Q: An arginine sits beside an aspartate in a loop of our target, a DUF6438 domain-containing protein from Cytophagia. What suits such a surface?

The target is: MKKASIILMVLFFGCKAAQVNTEDARVVYMKKTPCMGTCPNYDISIFSNGNVVLNAREHVGMEGTFNAKLTDDQFASLMEAFESNDFFSYRDSYKSNKTDLPTTTISFKQDGEEKTIVDYDGAPQSLKDLEQKVDDLLELLDWKPVK

The starting antibody Fv is: VH: QVQLQQSGAELVKPGASVKLSCKASGYNLTFYEMYWVKQRPGQGLEWIGEILHGDGETNFNEKFKSKATLTVDKSSSTAYMQLSSLTSEDSAVYYCTRLLSTNYWGQGTLVTVSA VL: DIQMTQSPASLSVSVGETVTITCRASENIFLLIAWYQQKQGKSPQLLVYAVDTLSDGVPSRFSGSGSGTQYSLKINSLQSEDFGSYYCQHRHSSEGTFGGGTKLEIK

The predicted pose of the binder on its target:
């Protein structure tokens, strides 16, 4: 009776406290850099439990660190987009001799494998669509400042 | 466990060619580009080139474009670099590496070019 | 060709000190920079990429910063395992040029 009560209280307390302070693995990461203009400058981390962390620096419409949470449907849709585009078949980087373009760094983790792509210029449209799908979260999610 | 196991040291004569190997285990070689780096004794790092799986697309440091040939054998999960027309300037340790996602380097292969 | 000028070439410091290593690119590399550590007799290891993103397992005492043509690697509260050589590398365009290296030695 004592042991059962302690276990139950620990589970509820541990679950709430652990889920606030304990994250699963990061599964998607994207960083956008400044350019010679008004390019958004931020990074966003999406975790396997649907938690999202945004570090907004410039030209995002907000500044600082923010949290959000994907719905189960949003998370599933995002994972399906990465998987269906065969993310691991892309190059490690897409480069050109052009100047004044922003750089997007994007990472995906699946089945213990993680790939990071540095996209400056010349990426396939399917990769740009993935980048846009992640970027769209800035307008879609309910962002709460980290206090 | 990702591992990059490189072939053993080579002692070769000027004018010869050598083919170095880099066997990947613990991941699918075809998912990542393979990079090759040169380091002469007591000196810094020098990028040679990179190869993407499947279609064999390569990019080279211009200095090495006529010196190095990069290939991948998917069935053995092994990347290769052939160095041609060897001179004493080619005496170095050569590394294979998978960059960006996680930190993996081969142990290096010492090539000594001696008459 | 983008040249990477790394400084200092060597540095003699004590455990617990803070160290800053700098790289200047001959032209804008648009934050496409990486930093590597190489210990004596070992392979290089990636520390930082995309200016300030730490590779997995790299301690938080390492940090990268910079923009345009000027970039830095900072080591706060240096530990005995941090001694060795450090290299920057740009990854802009089809080139991957390394800096000349910084040898970090015990004082």
């Amino acid at each position: 009776m004592k042991k059962a009560s302690i276990i139950l209280m620990v589970l509820f307390f541990g679950c709430k406290a652990a889920q606030v302070n304990t994250e699963d693995a990061r599964v998607v990461y994207m960083k956008k850099t400044p350019c010679m203009g008004t390019c958004p400058n931020y990074d966003i981390s999406i975790f396997s439990n649907g938690n999202v962390v945004l570090n907004a620096r410039e030209h995002v419409g907000m500044e600082g660190t923010f949290n959000a949470k994907l719905t189960d449907d949003q998370f599933a849709s995002l994972m399906e987009a990465f998987e269906s585009n065969d993310f691991f078949s892309y190059r490690d980087s897409y480069k050109s001799n052009k100047t004044d373009l922003p750089t997007t760094t994007i990472s995906f983790k699946q089945d213990g494998e993680e790939k990071t792509i540095v996209d400056y210029d010349g990426a396939p449209q399917s990769l740009k669509d993935l980048e846009q799908k992640v970027d769209d979260l800035l307008e879609l999610l309910d962002w709460k400042p980290v206090k | 466990q990702v591992q990059l196991q490189q072939s053993g040291a080579e002692l070769v004569k000027p004018g010869a060619s050598v083919k170095l190997s880099c066997k990947a285990s613990g991941y699918n070689l075809t998912f990542y580009e393979m990079y090759w780096v040169k380091q002469r004794p007591g000196q810094g790092l020098e990028w040679i080139g990179e190869i993407l799986h499947g279609d064999g697309e390569t990019n080279f440091n211009e200095k090495f474009k006529s010196k190095a040939t990069l290939t991948v054998d998917k069935s053995s999960s092994t990347a290769y670099m052939q160095l041609s027309s060897l001179t004493s300037e080619d005496s170095a340790v050569y590394y294979c590496t998978r960059l960006l996602s996680t930190n993996y380097w081969g142990q290096g292969t010492l090539v000594t070019v001696s008459a | 060709d983008i040249q990477m000028t790394q400084s200092p070439a060597s540095l003699s410091v004590s455990v617990g000190e803070t160290v800053t290593i700098t790289c200047r690119a001959s032209e804008n590399i648009f934050l496409l920079i990486a930093w590597y550590q190489q210990k004596q007799g070992k392979s290089p290891q990636l520390l930082v990429y995309a200016v300030d993103t730490l590779s997995d397992g790299v301690p938080s005492r390492f940090s990268g910063s910079g923009s345009g043509t000027q970039y830095s690697l900072k080591i706060n509260s240096l530990q005995s395992e941090d001694f060795g050589s450090y290299y920057c590398q740009h990854r802009h365009s089809s080139e991957g040029t390394f800096g000349g290296g910084t040898k970090l030695e015990i004082k």

A: Every structure here is modelled, and every effect on binding is a computed judgment of the interface rather than a measurement. Binder residues are marked VH or VL and numbered sequentially along each chain. The starting Fv, our first working design, has no reliable placement on the target.

Q: What happens with VH p.Phe31Tyr, VH p.Ser101Lys and VL p.Phe30Lys?

A: They rank lower and are dropped. Neither version docks convincingly, so contacts cannot explain why.

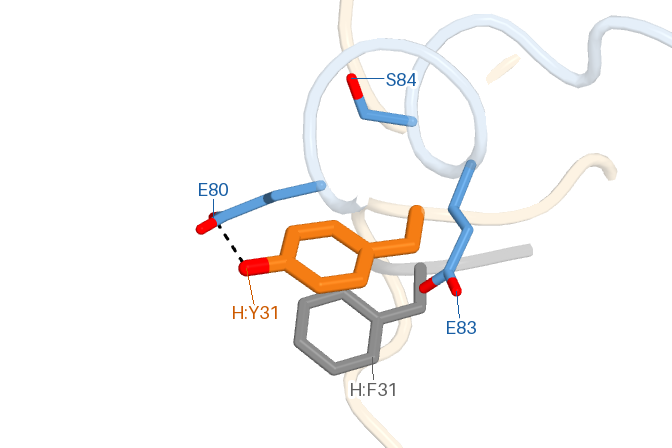
VH p.Phe31Tyr is overlaid near target Glu80, Glu83 and Ser84, with the old side chain gray, the new orange and the target blue. The close-ups each come from a single predicted structure, whose polar contacts are dashed; the description keeps to bonds found in a majority of the models.

Q: And VH p.Tyr32Arg, VH p.Leu52Ile and VL p.Leu31Glu?

A: The calculation disfavors them. With two new charges and a differently branched side chain, placement is still uncertain.

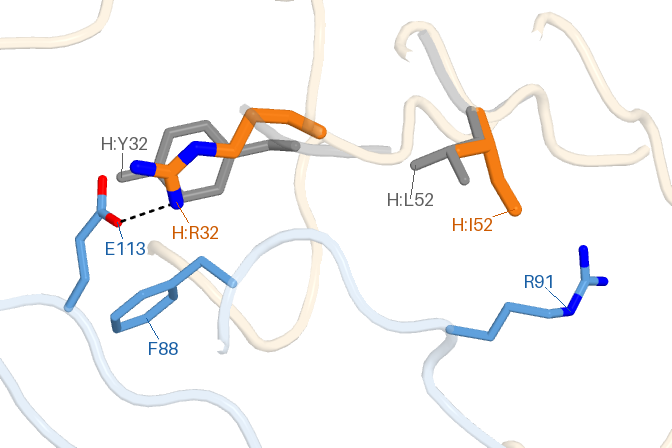
VH p.Tyr32Arg and p.Leu52Ile are overlaid near target Phe88, Arg91 and Glu113.

Q: What about VH p.Tyr27Lys with VH p.Tyr32Trp?

A: The pair comes out behind in the prediction, again without interpretable contacts. The start remains the working design.

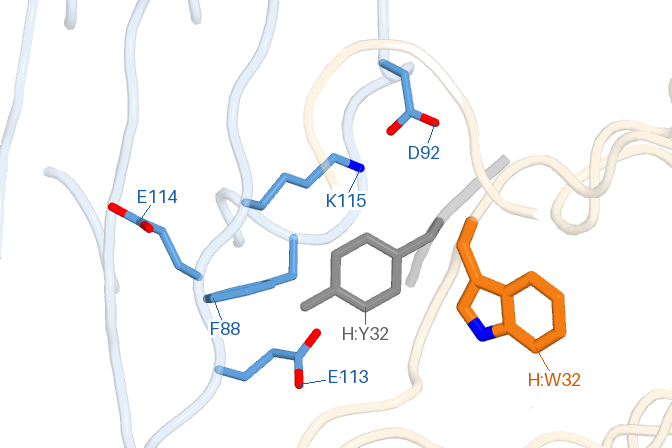
VH p.Tyr32Trp appears with target Phe88, Glu113 and Lys115.

Q: And VH p.Leu52Phe alone?

A: Predicted binding is stronger, and this becomes the working design. A credible pose emerges, with the CDR-H2 ring against target Ser89 and Arg91. Its broad face probably covers that surface better than leucine can.

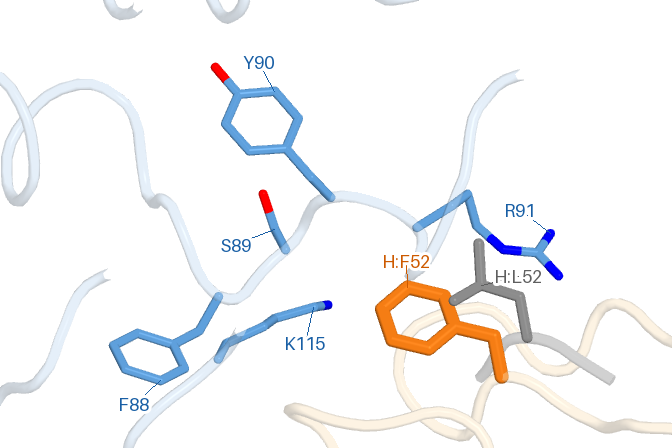
VH p.Leu52Phe is shown with target Ser89, Tyr90 and Arg91.

Q: How do VH p.Arg98Tyr and VL p.Tyr49Thr fare?

A: They rank far lower, and the pose becomes unreliable. VH Arg98 only grazes target Glu113 and Glu114, while the framework residue VL Tyr49 rests on target strand residues Thr116 and Val118. Threonine may be too small to cover them, though either replacement could be responsible.

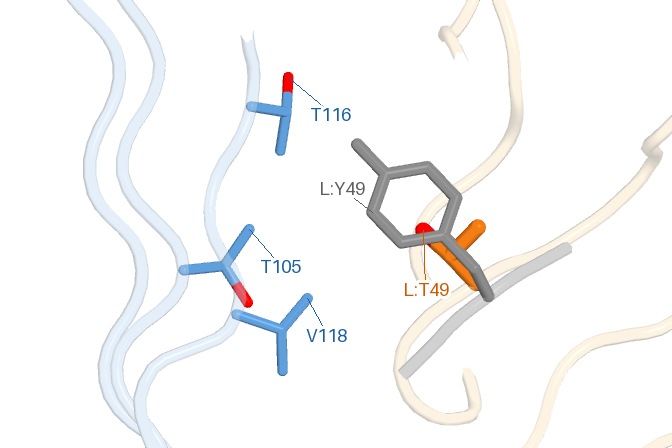
VL p.Tyr49Thr is overlaid on the earlier pose near target Thr116 and Val118.

Q: What of VH p.Tyr32Arg with VH p.Arg98Lys?

A: This step is strongly disfavored by the calculation. In CDR-H1, VH Tyr32 hydrogen-bonds to target Glu113 and the Glu114 backbone, and lies against Glu114 and Lys115. Arginine might seem suited to those glutamates, yet the variant finds no dependable placement. Shape may matter here, but the lysine's effect is not separated.

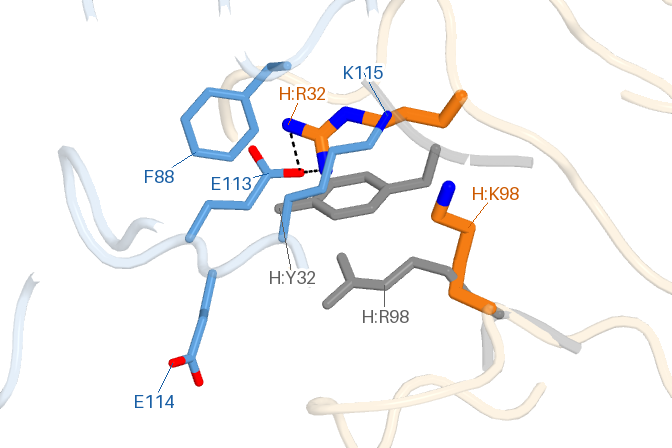
VH p.Tyr32Arg and p.Arg98Lys appear with target Glu113, Glu114 and Lys115.

Q: And VH p.Ser101Asn?

A: It is predicted to be neutral and is not kept. This CDR-H3 serine hydrogen-bonds to target Thr116, whereas asparagine merely brushes Thr116 and Glu114. The VL Ala50 backbone gains a hydrogen bond to target Lys31, the VH Asn28 backbone loses one to target Glu113, and VH Tyr32 loses its packing against target Glu114. These shifts may cancel.

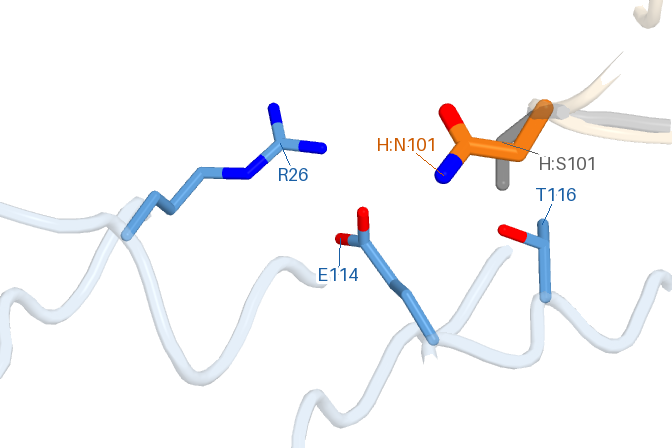
VH p.Ser101Asn is drawn with target Arg26, Glu114 and Thr116.

Q: What do VH p.Tyr32Gly, VH p.Tyr35Arg and VL p.Phe30Leu do?

A: Predicted binding is much weaker, with no settled pose. Glycine removes the VH Tyr32 ring, arginine replaces a hydrogen-bond partner of target Asp92, and leucine replaces a ring lying against target Lys98, Thr99 and Tyr120. Any of these could contribute.

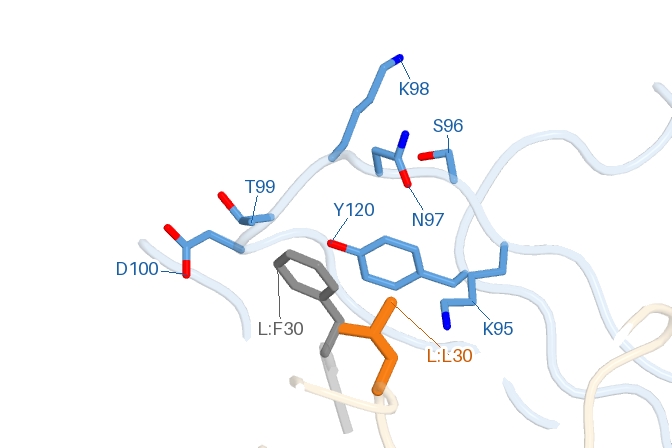
VL p.Phe30Leu appears with target Lys98, Thr99 and Tyr120.

Q: And VH p.Glu33Asn?

A: It is predicted to be strongly deleterious. This CDR-H1 glutamate forms a salt bridge with target Arg91 and a hydrogen bond to the Asp92 backbone, despite that aspartate's like charge. Asparagine is shorter and uncharged, which plausibly explains why the pose becomes uncertain.

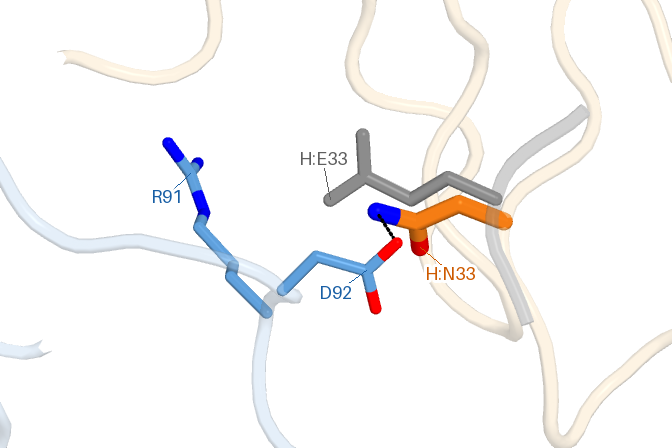
VH p.Glu33Asn is shown with target Arg91 and Asp92.

Q: How about VH p.Phe31Ser?

A: It ranks lower. VH Phe31 nestles against target Phe88 and Glu113, and its backbone hydrogen-bonds to target Lys115. Serine may offer too little surface, and the variant has no clear placement.

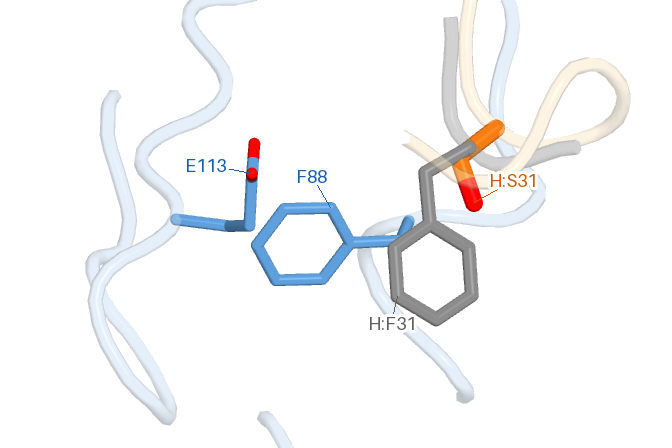
VH p.Phe31Ser is drawn with target Phe88 and Glu113.

Q: And VH p.Glu33Leu with VH p.Leu100Met?

A: They come out far behind in the prediction, without a trustworthy pose. Leucine cannot form the bridge to target Arg91, echoing the asparagine result. Methionine may also disturb the fit of VH Leu100 against target Asp92 and Thr116.

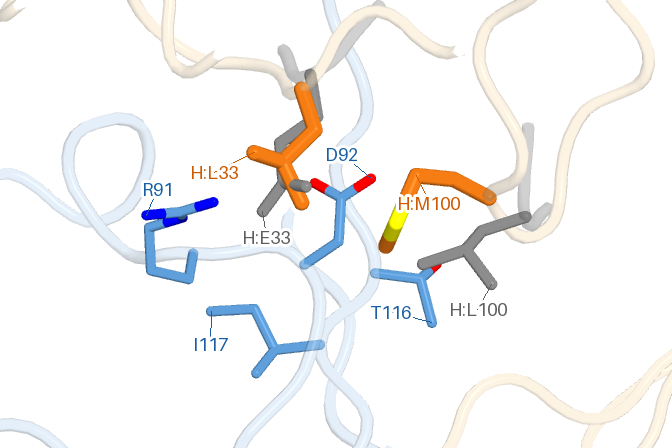
VH p.Glu33Leu and p.Leu100Met are overlaid near target Arg91, Asp92 and Thr116.

Q: What about VH p.Phe31Val, VH p.Ser101Leu and VL p.Tyr49Ser?

A: The calculation heavily disfavors them, and docking is unresolved. The step removes the rings covering target Phe88 and Val118, plus the hydroxyl bonded to target Thr116, so no single loss can be blamed.

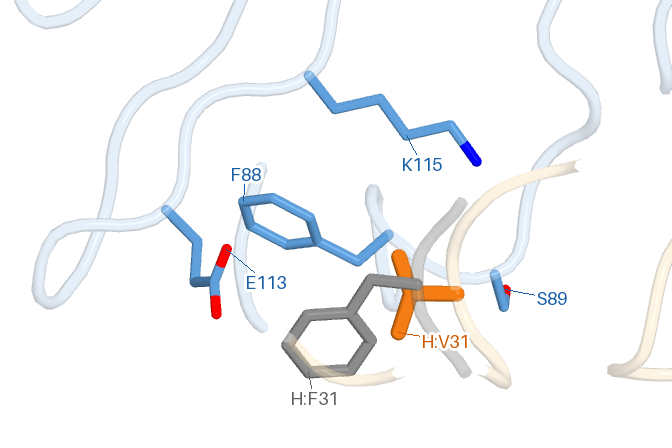
VH p.Phe31Val is overlaid near target Phe88, Glu113 and Lys115.

Q: And VH p.Phe31Tyr, VH p.Ser101Asn and VL p.Phe30Ser?

A: They rank far higher, and all three join the working design. VH Tyr31 keeps the phenylalanine's contacts, VH Asn101 rests against target Thr116 in place of a hydrogen bond, and VL Ser30 keeps target Tyr120 while releasing Lys98 and Thr99.

Elsewhere, VH Glu50 gains a salt bridge to target Lys95, the VH Glu33 backbone bonds to target Asp92, and VL Asn28 meets target Thr99. A smaller CDR-L1 residue may let that target loop settle, but the credit belongs to the combination.

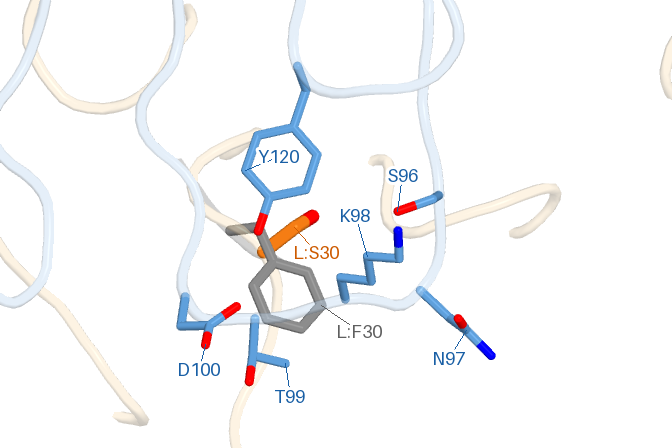
VL p.Phe30Ser appears with target Lys98, Thr99 and Tyr120.

Q: What follows from VH p.Glu33Gln, VH p.Phe52Gly and VL p.Ile29Lys?

A: Predicted binding is far weaker, and placement is doubtful. Target Arg91 loses both a charged partner and the ring spanning it, Ser89 and Tyr90, a likely cause. VL Ile29 only skims target Thr99, though lysine there could unsettle its own loop.

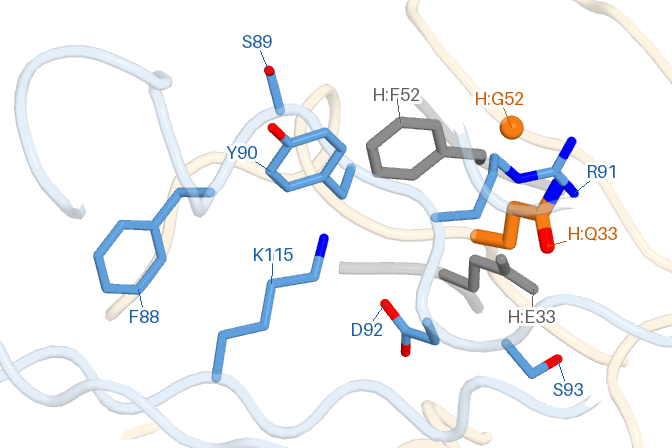
VH p.Glu33Gln and p.Phe52Gly are overlaid near target Ser89, Tyr90, Arg91 and Asp92.

Q: And VH p.Tyr31Asn?

A: It ranks about level, so tyrosine stays. Asparagine gives up target Glu113 but retains the Phe88 contact and the backbone bond to Lys115, while VH Tyr32 now also reaches target Phe88. A ring therefore seems dispensable in this background, perhaps because its neighbor compensates.

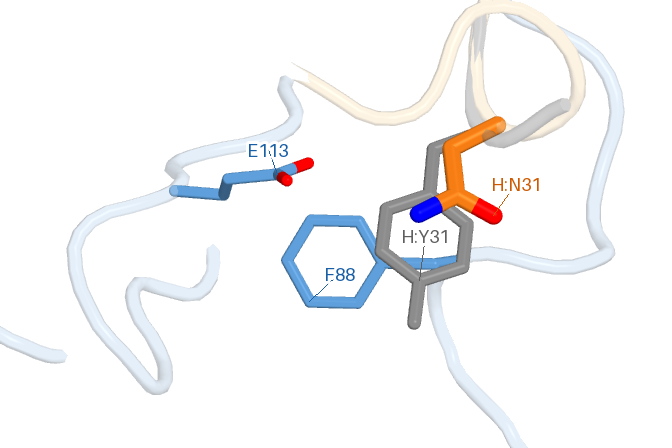
VH p.Tyr31Asn is shown with target Phe88 and Glu113.

Q: How do VL p.Leu31Glu and VL p.Thr53Arg fare?

A: They are predicted to be highly deleterious, leaving no convincing pose. VL Leu31 lightly touches an uncharged target patch including Pro34, Leu101 and Thr103, and VL Thr53 hydrogen-bonds to target Lys31. Glutamate may be poorly accommodated, arginine may repel the lysine, or both.

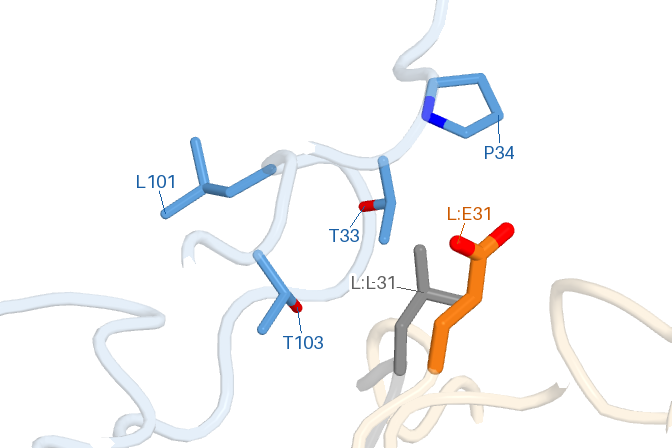
VL p.Leu31Glu is overlaid near target Pro34, Leu101 and Thr103.

Q: And VL p.Leu31Met with VL p.His92Thr?

A: The calculation favors the pair, and both are kept. VL Met31 grazes only target Thr103. In CDR-L3, VL His92 leans on target Asn97 and bonds to its backbone, whereas threonine bonds to its side chain. VH Glu33 gains packing against target Arg91, and VL Asn28 leaves target Thr99. A compact hydroxyl may suit that asparagine, but neither replacement is isolated.

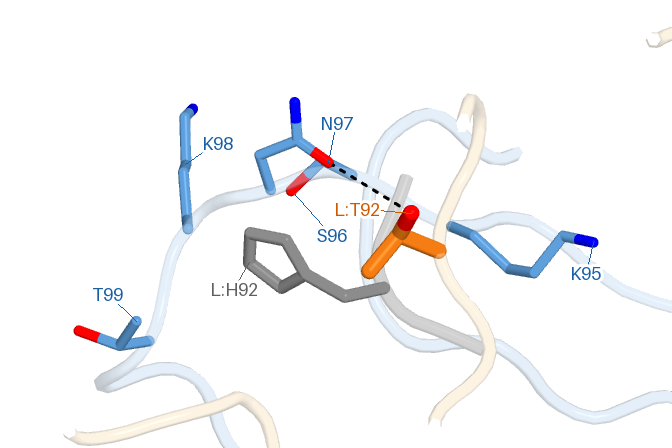
VL p.His92Thr appears with target Lys95, Asn97 and Thr99.

Q: Which design ranks highest overall?

A: The one carrying VH p.Phe31Tyr, p.Leu52Phe and p.Ser101Asn with VL p.Phe30Ser, p.Leu31Met and p.His92Thr. It ranks far above the start, with moderate confidence in its predicted interface.

Its sequence is: VH: QVQLQQSGAELVKPGASVKLSCKASGYNLTYYEMYWVKQRPGQGLEWIGEIFHGDGETNFNEKFKSKATLTVDKSSSTAYMQLSSLTSEDSAVYYCTRLLNTNYWGQGTLVTVSA VL: DIQMTQSPASLSVSVGETVTITCRASENISMLIAWYQQKQGKSPQLLVYAVDTLSDGVPSRFSGSGSGTQYSLKINSLQSEDFGSYYCQHRTSSEGTFGGGTKLEIK

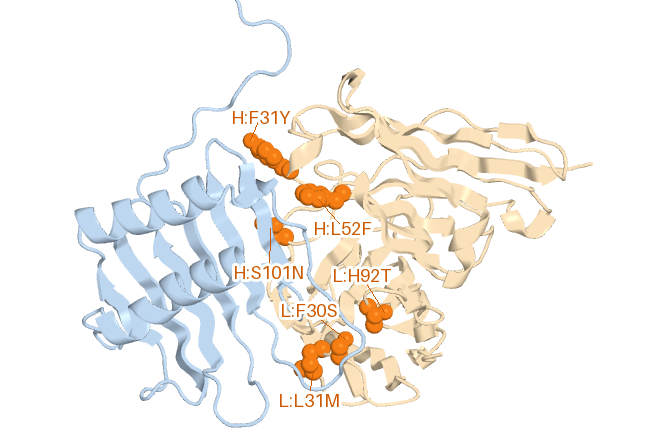
The whole complex shows the target pale blue and the binder pale orange, with side chains that differ from the start as orange spheres.

Q: What does this target want from a binder?

A: The predictions favor surrounding target Arg91 with an aromatic ring at VH 52 and glutamate at VH 33, both supported by single replacements. In the model, VH Glu57 also pairs with that arginine, while VH Glu50 and VL Asp52 pair with target Lys95 and Lys31, respectively.

Along the target strand from Glu113 to Val118, they favor tyrosines at VH 32 and VL 49, leucine at VH 100 and a small polar residue at VH 101, although that evidence comes mostly from combined replacements. The same caution applies to serine at VL 30, an uncharged side chain at VL 31 and threonine at VL 92. Against target Phe88, VH 31 accepts a ring or, in the background tested, asparagine.

The predictions argue against removing the VH 33 charge, shrinking VH 31 to serine, stripping the rings from VH 32, VH 52 or VL 49, and introducing charges together at VL 31 and VL 53.